# Side-chain requirements for a minibinder against a bacterial DUF2442 protein

An exposed β-strand edge presents a binder with two linked chemical problems. Its backbone offers hydrogen bonds only to a partner in the proper register, and the side chains of that partner must then fit the surfaces on either side. At this site on a bacterial DUF2442 domain-containing protein, those surfaces mixed aliphatic residues and a tryptophan with charged groups, most of them basic.

Target sequence: MNFSEIPRAKKIEIKDDRLIVELVDGRILIVPLVWYPRLWHATPEERKQFELLADGEIIHWPLIDEDLSVEGLLAGRRSGESPESFSKWRKSRSGRETSDQKMEPDTLIGSG

Starting sequence of the 66-residue minibinder: PKTYYYFFAPREKEDGTPFDVLYLIVKDGNELYFDAYKLEGGKVEKVNAEDYVDDPVINIVEDLLQ

Co-folded model of the target and the binder:
Amino acid sequence: MNFSEIPRAKKIEIKDDRLIVELVDGRILIVPLVWYPRLWHATPEERKQFELLADGEIIHWPLIDEDLSVEGLLAGRRSGESPESFSKWRKSRSGRETSDQKMEPDTLIGSG
Amino acid sequence: PKTYYYFFAPREKEDGTPFDVLYLIVKDGNELYFDAYKLEGGKVEKVNAEDYVDDPVINIVEDLLQ
């Protein structure tokens, strides 16, 4: 592992079944989107709403409460979310998407 | 300048057993260099890239440069 700099993202793209991350140092990282179930099941709008945190060290998707570290992506790290946690998230999200007057799940802003 | 691509691809054996391939692709001007590594059960094995690189992989990398 090289320690000259912490890897930082500058450009994010989701195309077909892949997450594509261009790093500040010029490297291009391409990982299967299915490795991150929340991203895999997200809508195009949810996928487009991301922000780069910690000067690009972390990619955050606020609408699905997903955080990916660039270091972890480079290591081939998949989502650590349990199937139970993912299932709970899907149910919470489904209720929010289909209800406009019902009690909503907790806000997902600030998670990360 | 060189561009380094770390391309992870899920694959299947004929019997449906899953494994992953990591393609390390270096673009140096007009030249591409390919190494491939088979990732299975926590093991990493360098393999012959010609046996594991499909045209869609190459096309995806070229497409992403534009």

All structures and binding outcomes described here were computed, and none was measured.

In the starting model, the binder's first strand paired with the target through backbone hydrogen bonds from Y4, Y6 and F8 to target I28 and I30. The second strand contributed D20, and a helix brought I60, D63 and L64 to the interface. Each variant carried one substitution in the binder and was compared with the baseline, meaning the best design up to that point.

## 1. F8M

With F8M, in the first strand, the design was expected to be a weaker binder than the starting baseline. F8 had rested against target L29, V31, W35 and G76 while its backbone bonded to target I30. The variant could not be placed reliably on the target, so no contacts could be assigned to M8. A flexible methionine may have been a poor replacement for a broad, rigid ring on this nonpolar surface. F8 was retained.

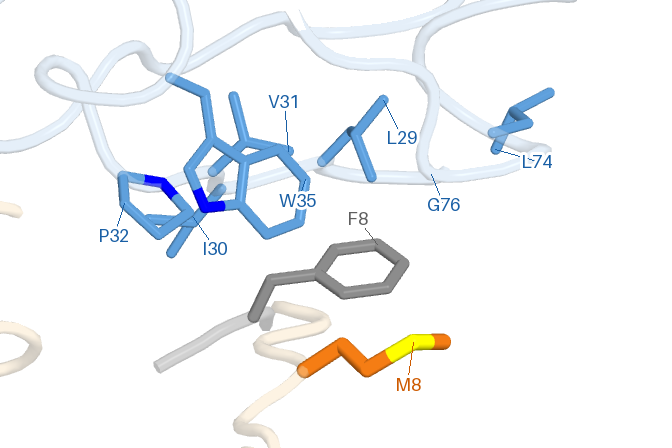
The F8M substitution, with the old side chain in gray, the new one in orange and target L29, I30, V31, P32, W35, L74 and G76 in blue. These views use one predicted model apiece and draw its polar contacts as dashes; the description keeps to bonds found in a majority of the models.

## 2. A9M

At the next strand position, A9M gave a variant expected to be a much stronger binder. A9 had made no consistent contact with the target, and M9 only grazed target R18. The longer side chain might have helped to support the strand, but so light a contact did not explain so large a gain. A9M entered the baseline.

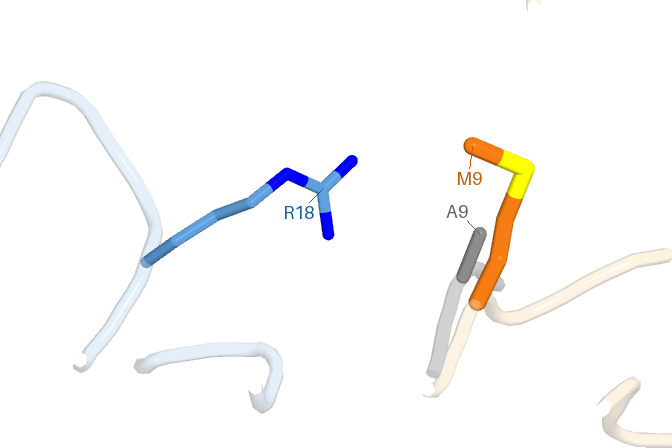
The binder's A9M substitution, shown with target R18.

## 3. L65M

The helix substitution L65M left the expected binding strength about where it was. Neither leucine nor methionine engaged the target steadily, and an exchange between nonpolar residues of similar size presumably altered little at the interface. The baseline kept L65.

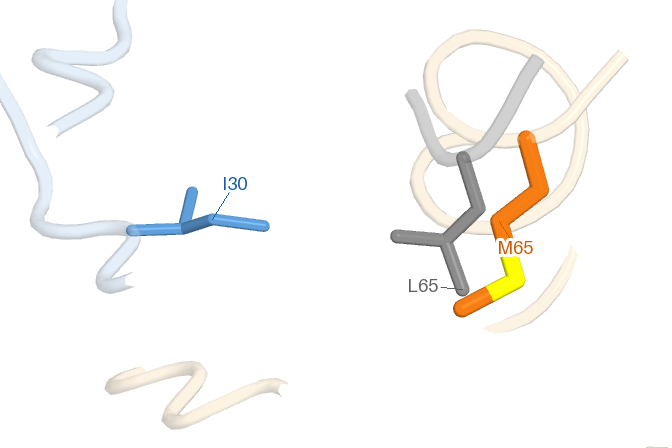
Close-up of L65M with target I30.

## 4. Y6I

A stronger binder was expected from Y6I, in the first strand. In the baseline, Y6 lay against target R27, L29 and L74. Isoleucine gave up the L74 contact but kept the other two, along with the backbone hydrogen bonds to target I28 and I30.

The gain therefore came without any new contact. Side chains that branch at the β-carbon favor an extended backbone, so isoleucine may have steadied the paired strand while still covering target L29. Y6I was carried forward alongside A9M.

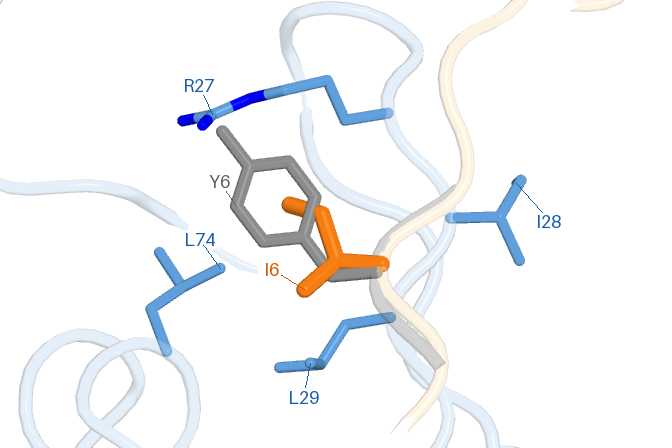
Y6I among target residues R27, I28, L29 and L74.

## 5. D20S

The D20S variant, altered in the second strand, was expected to be a much weaker binder. D20 had formed a salt bridge with target R78 and leaned against target W35. Serine lost the bridge and only brushed the tryptophan. Its short, neutral side chain could not offer arginine a complementary charge, which was a likely cause of the decline, although the loss of charge could not be separated from the loss of packing. D20 stayed.

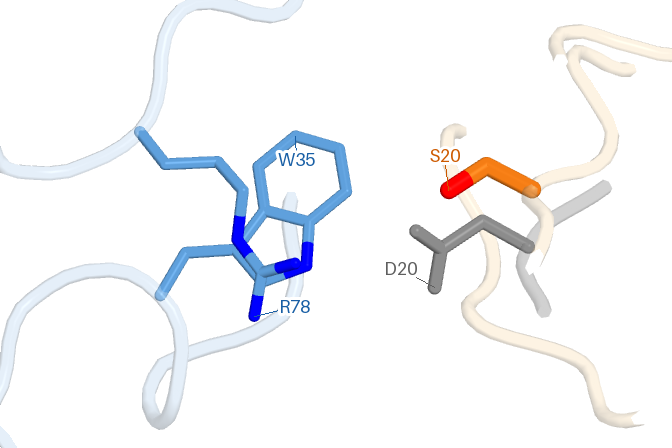
The D20S substitution with target W35 and R78.

## 6. F7L

F7L, in the first strand, was expected to make the design a stronger binder. F7 had contacted target R18 and I30, whereas L7 contacted I30 alone, and the neighboring binder residue F8 gained a contact with target A75. The smaller aliphatic side chain may have fitted more easily against I30 and allowed the strand to settle, at no evident cost from leaving the arginine. F7L joined the baseline.

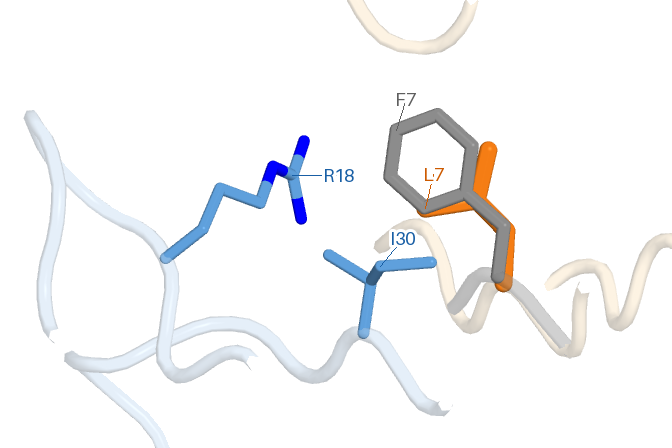
F7L shown beside target R18 and I30.

## 7. T3E

No appreciable change in binding was expected from T3E, near the beginning of the first strand. T3 had made only glancing contact with target I28, and E3 had no lasting partner. Although the site carried several basic residues, the added carboxylate formed no salt bridge with any of them. The substitution was not adopted.

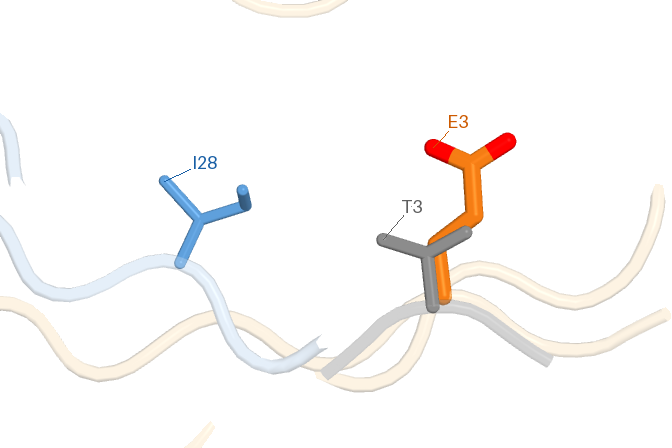
Close-up of T3E with target I28.

## 8. Y5I

The first-strand substitution Y5I yielded a design expected to be a stronger binder. Y5 had packed against target I28 and I30, while I5 touched both only lightly. In the binder's helix, L64 exchanged its contact with target I30 for one with target I28.

Reduced contact at position 5 did not itself account for the improvement. The preference of isoleucine for strands, or the shift in helix packing once the ring was gone, might have contributed. Y5I was added to A9M, Y6I and F7L in the baseline.

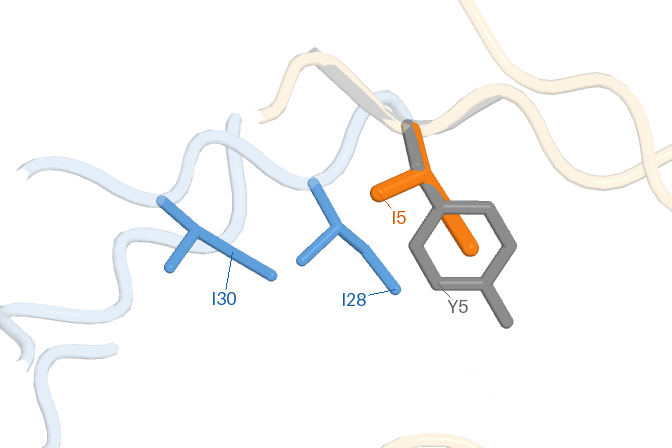
The Y5I substitution with target I28 and I30.

## 9. F8M

Made again on the updated baseline, F8M was once more expected to give a weaker binder. Here F8 contacted target L29, V31, W35, L74 and G76. M8 preserved the backbone hydrogen bond to target I30 and most of the packing, but no longer reached L29. Methionine thus appeared able to occupy the patch without filling it as the phenyl ring did, in agreement with the earlier outcome. F8 remained in place.

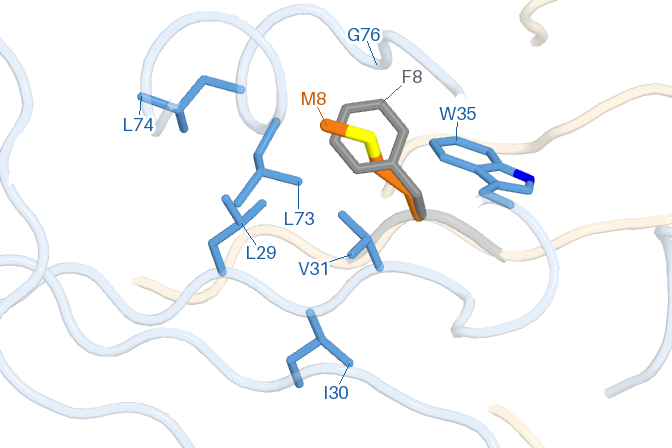
F8M with target L29, I30, V31, W35, L73, L74 and G76.

## 10. F8L

A much weaker binder was expected when the same position received F8L. Leucine kept the backbone bond to target I30 and the contacts with target V31 and W35, but lost those with L29, L74 and G76. New contacts from binder I5 and I60 to target I30 did not compensate, and the variant was set aside.

Phenylalanine, methionine and leucine ranked in the order of how much of this patch they covered. Since all three are hydrophobic, reach and shape probably made the difference.

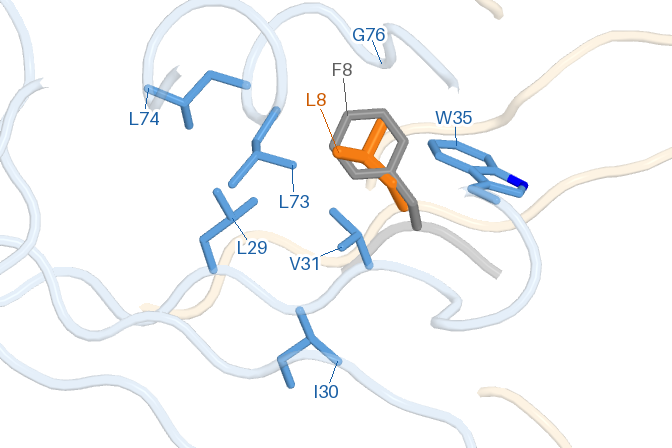
F8L with target L29, I30, V31, W35, L73, L74 and G76.

## 11. Y4W

The Y4W variant was expected to bind about as strongly as the baseline. Y4, in the first strand, had engaged the target through a backbone hydrogen bond to I28. Tryptophan preserved that bond and added a contact with target R27. Aromatic rings often associate favorably with arginine, but this contact brought no evident benefit, and Y4 was kept.

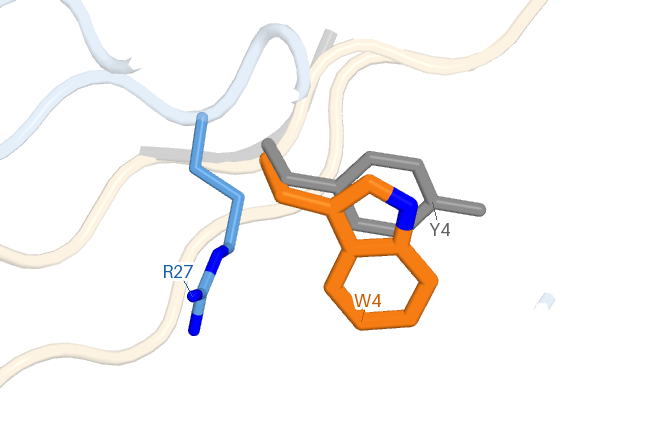
The binder's Y4W substitution beside target R27.

## 12. L64E

Placing a charge in the helix with L64E gave a binder expected to be neither stronger nor weaker. L64 had lain against target I20 and I28. E64 retained I20, lost I28 and formed a salt bridge with target K15, but it also approached the like-charged target E13. Binder I5 meanwhile packed more closely against target I28 and I30. The new attraction and packing may have been offset by repulsion and the loss of leucine's nonpolar surface. The baseline was unchanged.

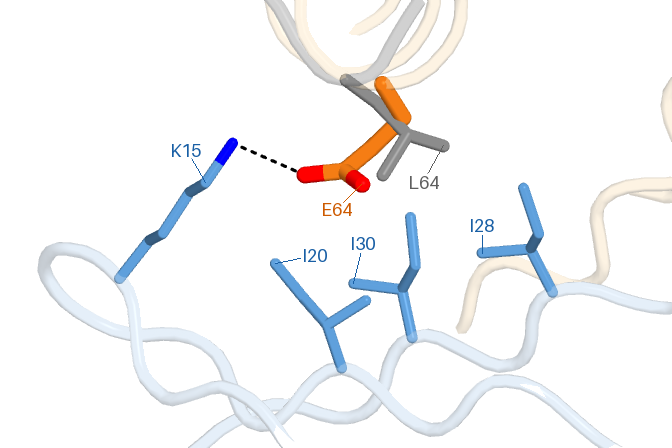
L64E shown with target K15, I20, I28 and I30.

## 13. T3M

T3M made essentially no difference to expected binding. The faint contact between T3 and target I28 disappeared, and methionine established nothing steady in its place. Together with T3E, this suggested that the start of the strand was too peripheral for either a charged or a nonpolar side chain to matter much. T3 was retained.

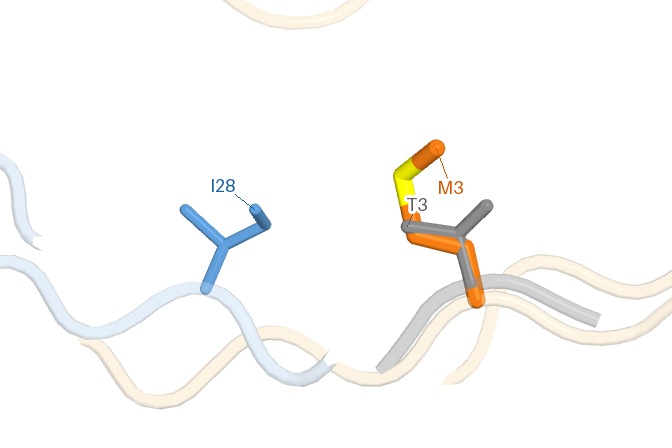
Close-up of T3M with target I28.

## 14. I6T

A binder of similar strength was expected from I6T. Like I6 in this baseline, T6 contacted target L29 and made backbone hydrogen bonds to target I28 and I30. Threonine is smaller and more polar than isoleucine but shares its β-branching, which supported the inference that a compact, strand-favoring shape mattered more here than hydrophobicity. I6 stayed in the baseline, as a new contact between binder F8 and target P32 brought no clear advantage.

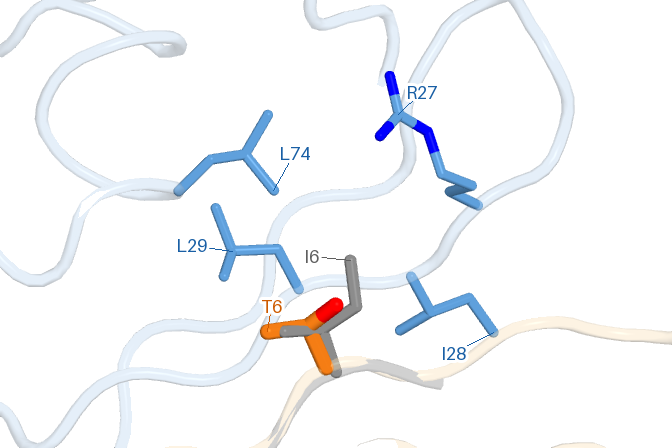
I6T among target R27, I28, L29 and L74.

## 15. D63E

Lengthening an acidic helix residue with D63E left the design, by prediction, a comparable binder. D63 had formed a salt bridge with target K15 while lying near the negative charge of target D16. E63 kept that bridge, packed against K15 and reached target R18 for a further bridge, but remained close to D16. Exposed ion pairs often yield little once desolvation and lost flexibility are paid for, which may have been the case here. D63E was not carried forward.

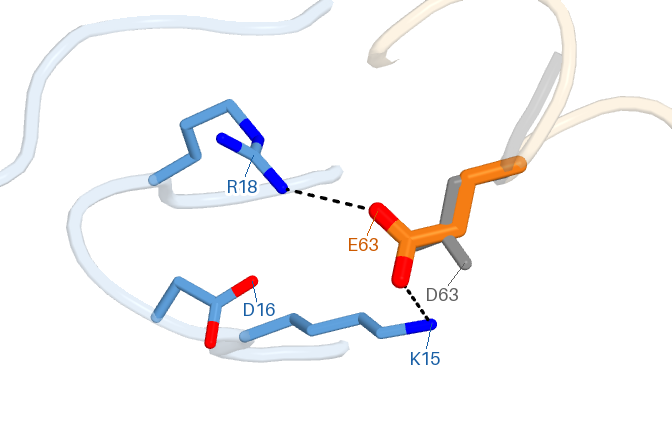
The D63E substitution with target K15, D16 and R18.

## 16. L7V

With L7V, the expected strength of binding was little changed. Valine maintained the contact with target I30, and binder I5 gained a closer one with target I28. A somewhat shorter aliphatic side chain seemed sufficient at this strand position, but it offered no improvement, and L7 remained.

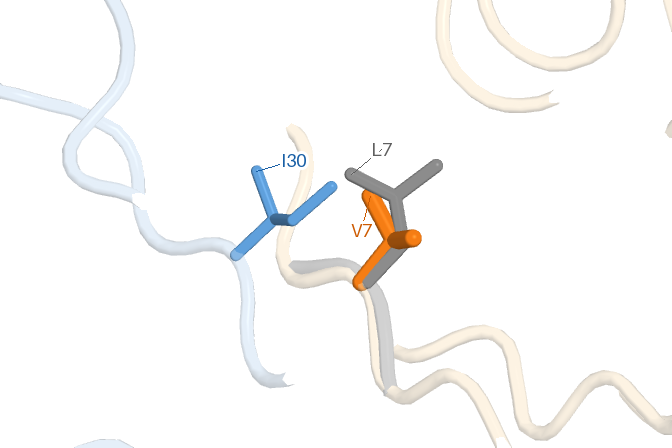
L7V shown beside target I30.

## 17. I60E

The helix variant I60E was expected to be a weaker binder. I60 had rested against target R18, and E60 kept that contact while adding a salt bridge to the same residue. Binder L64 also gained a contact with target I30.

These contacts alone did not explain the decline. Arginine has a nonpolar stem as well as a charged tip, and isoleucine may have suited that stem, whereas glutamate may have lost more in hydration than the bridge returned. I60 was kept.

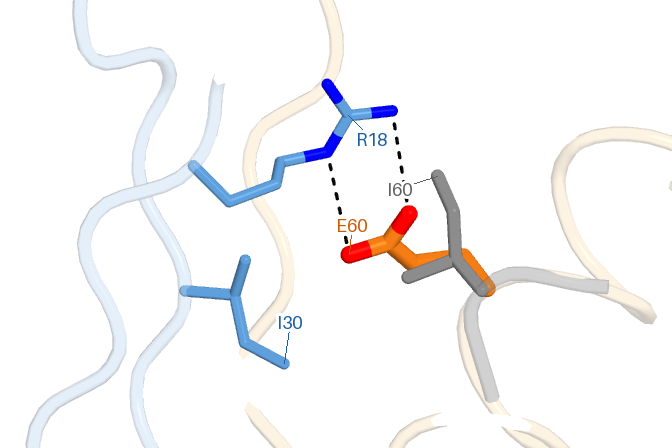
Close-up of I60E with target R18 and I30.

## 18. Y4H

Y4H produced a design expected to bind on a par with the baseline. Histidine, like tyrosine and tryptophan, maintained the backbone hydrogen bond to target I28. The similar behavior of these three rings suggested that position 4 contributed mainly through its main chain. The baseline retained Y4.

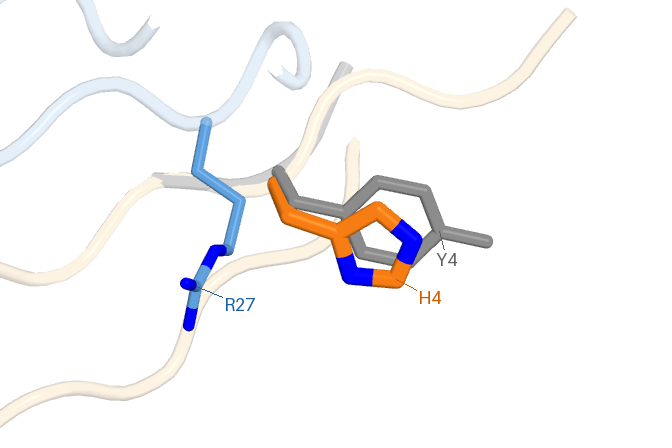
The Y4H substitution with target R27.

## 19. L7G

Removing a strand side chain through L7G was expected to leave a weaker binder. Whereas L7 had packed against target I30, glycine scarcely reached it. Binder F8 also lost target V31 and binder L64 lost target I28, although binder I5 gained a closer contact with I30. Glycine offers little nonpolar surface and makes the backbone more flexible, and either effect could have disturbed the surrounding packing. L7G was not adopted.

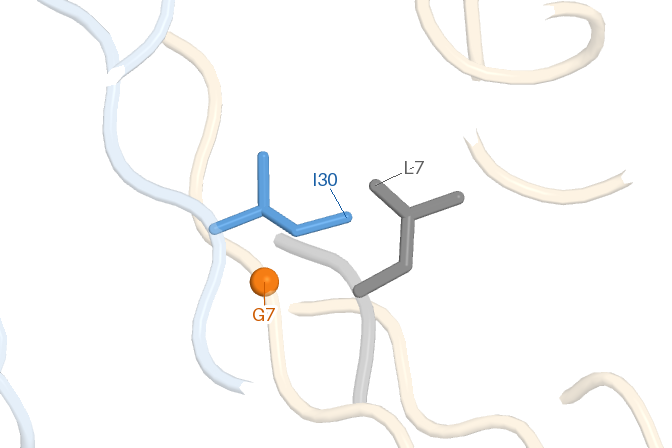
L7G shown with target I30.

## The final design and the preferences of the site

The best design of the series combined Y5I, Y6I, F7L and A9M, all in the first strand. Its interface was predicted with confidence, and it was expected to be a much stronger binder than the starting design.

Final sequence: PKTYIILFMPREKEDGTPFDVLYLIVKDGNELYFDAYKLEGGKVEKVNAEDYVDDPVINIVEDLLQ

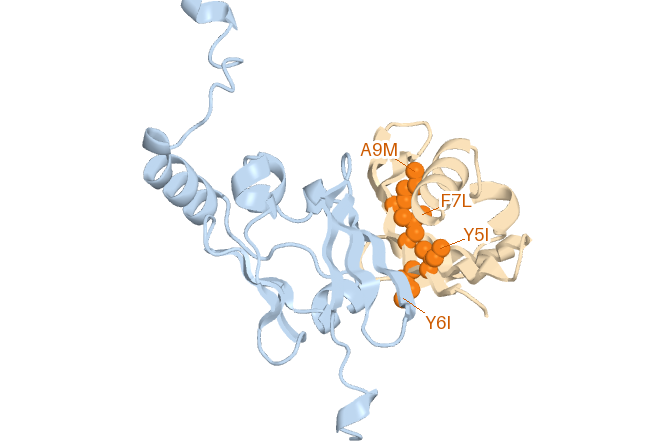
The whole final complex, with the target in pale blue, the binder in pale orange and the side chains that differ from the start as orange spheres.

The predictions favored a binder strand paired with target I28 and I30 through the backbone of positions 4, 6 and 8. At binder positions 5 to 7, compact side chains were preferred to the original aromatic rings: isoleucine at 5, β-branched isoleucine or threonine at 6 against target L29, and leucine or valine at 7 against target I30. Position 8, by contrast, called for phenylalanine, whose ring spanned target L29, V31, W35, L74 and G76. Methionine was strongly preferred to alanine at binder position 9, for reasons the contacts left unclear.

Beyond that strand, the models favored aspartate at binder position 20, beside target R78 and W35, and nonpolar isoleucine at position 60, against target R18. Binder positions 3, 4, 63, 64 and 65 tolerated the substitutions tried, and none of the variants that added a salt bridge from the helix improved predicted binding. The changes to avoid, according to these predictions, were replacing the ring at position 8 with methionine or leucine, reducing position 7 to glycine, trading the carboxylate at position 20 for a small neutral group, and placing an acidic residue at position 60.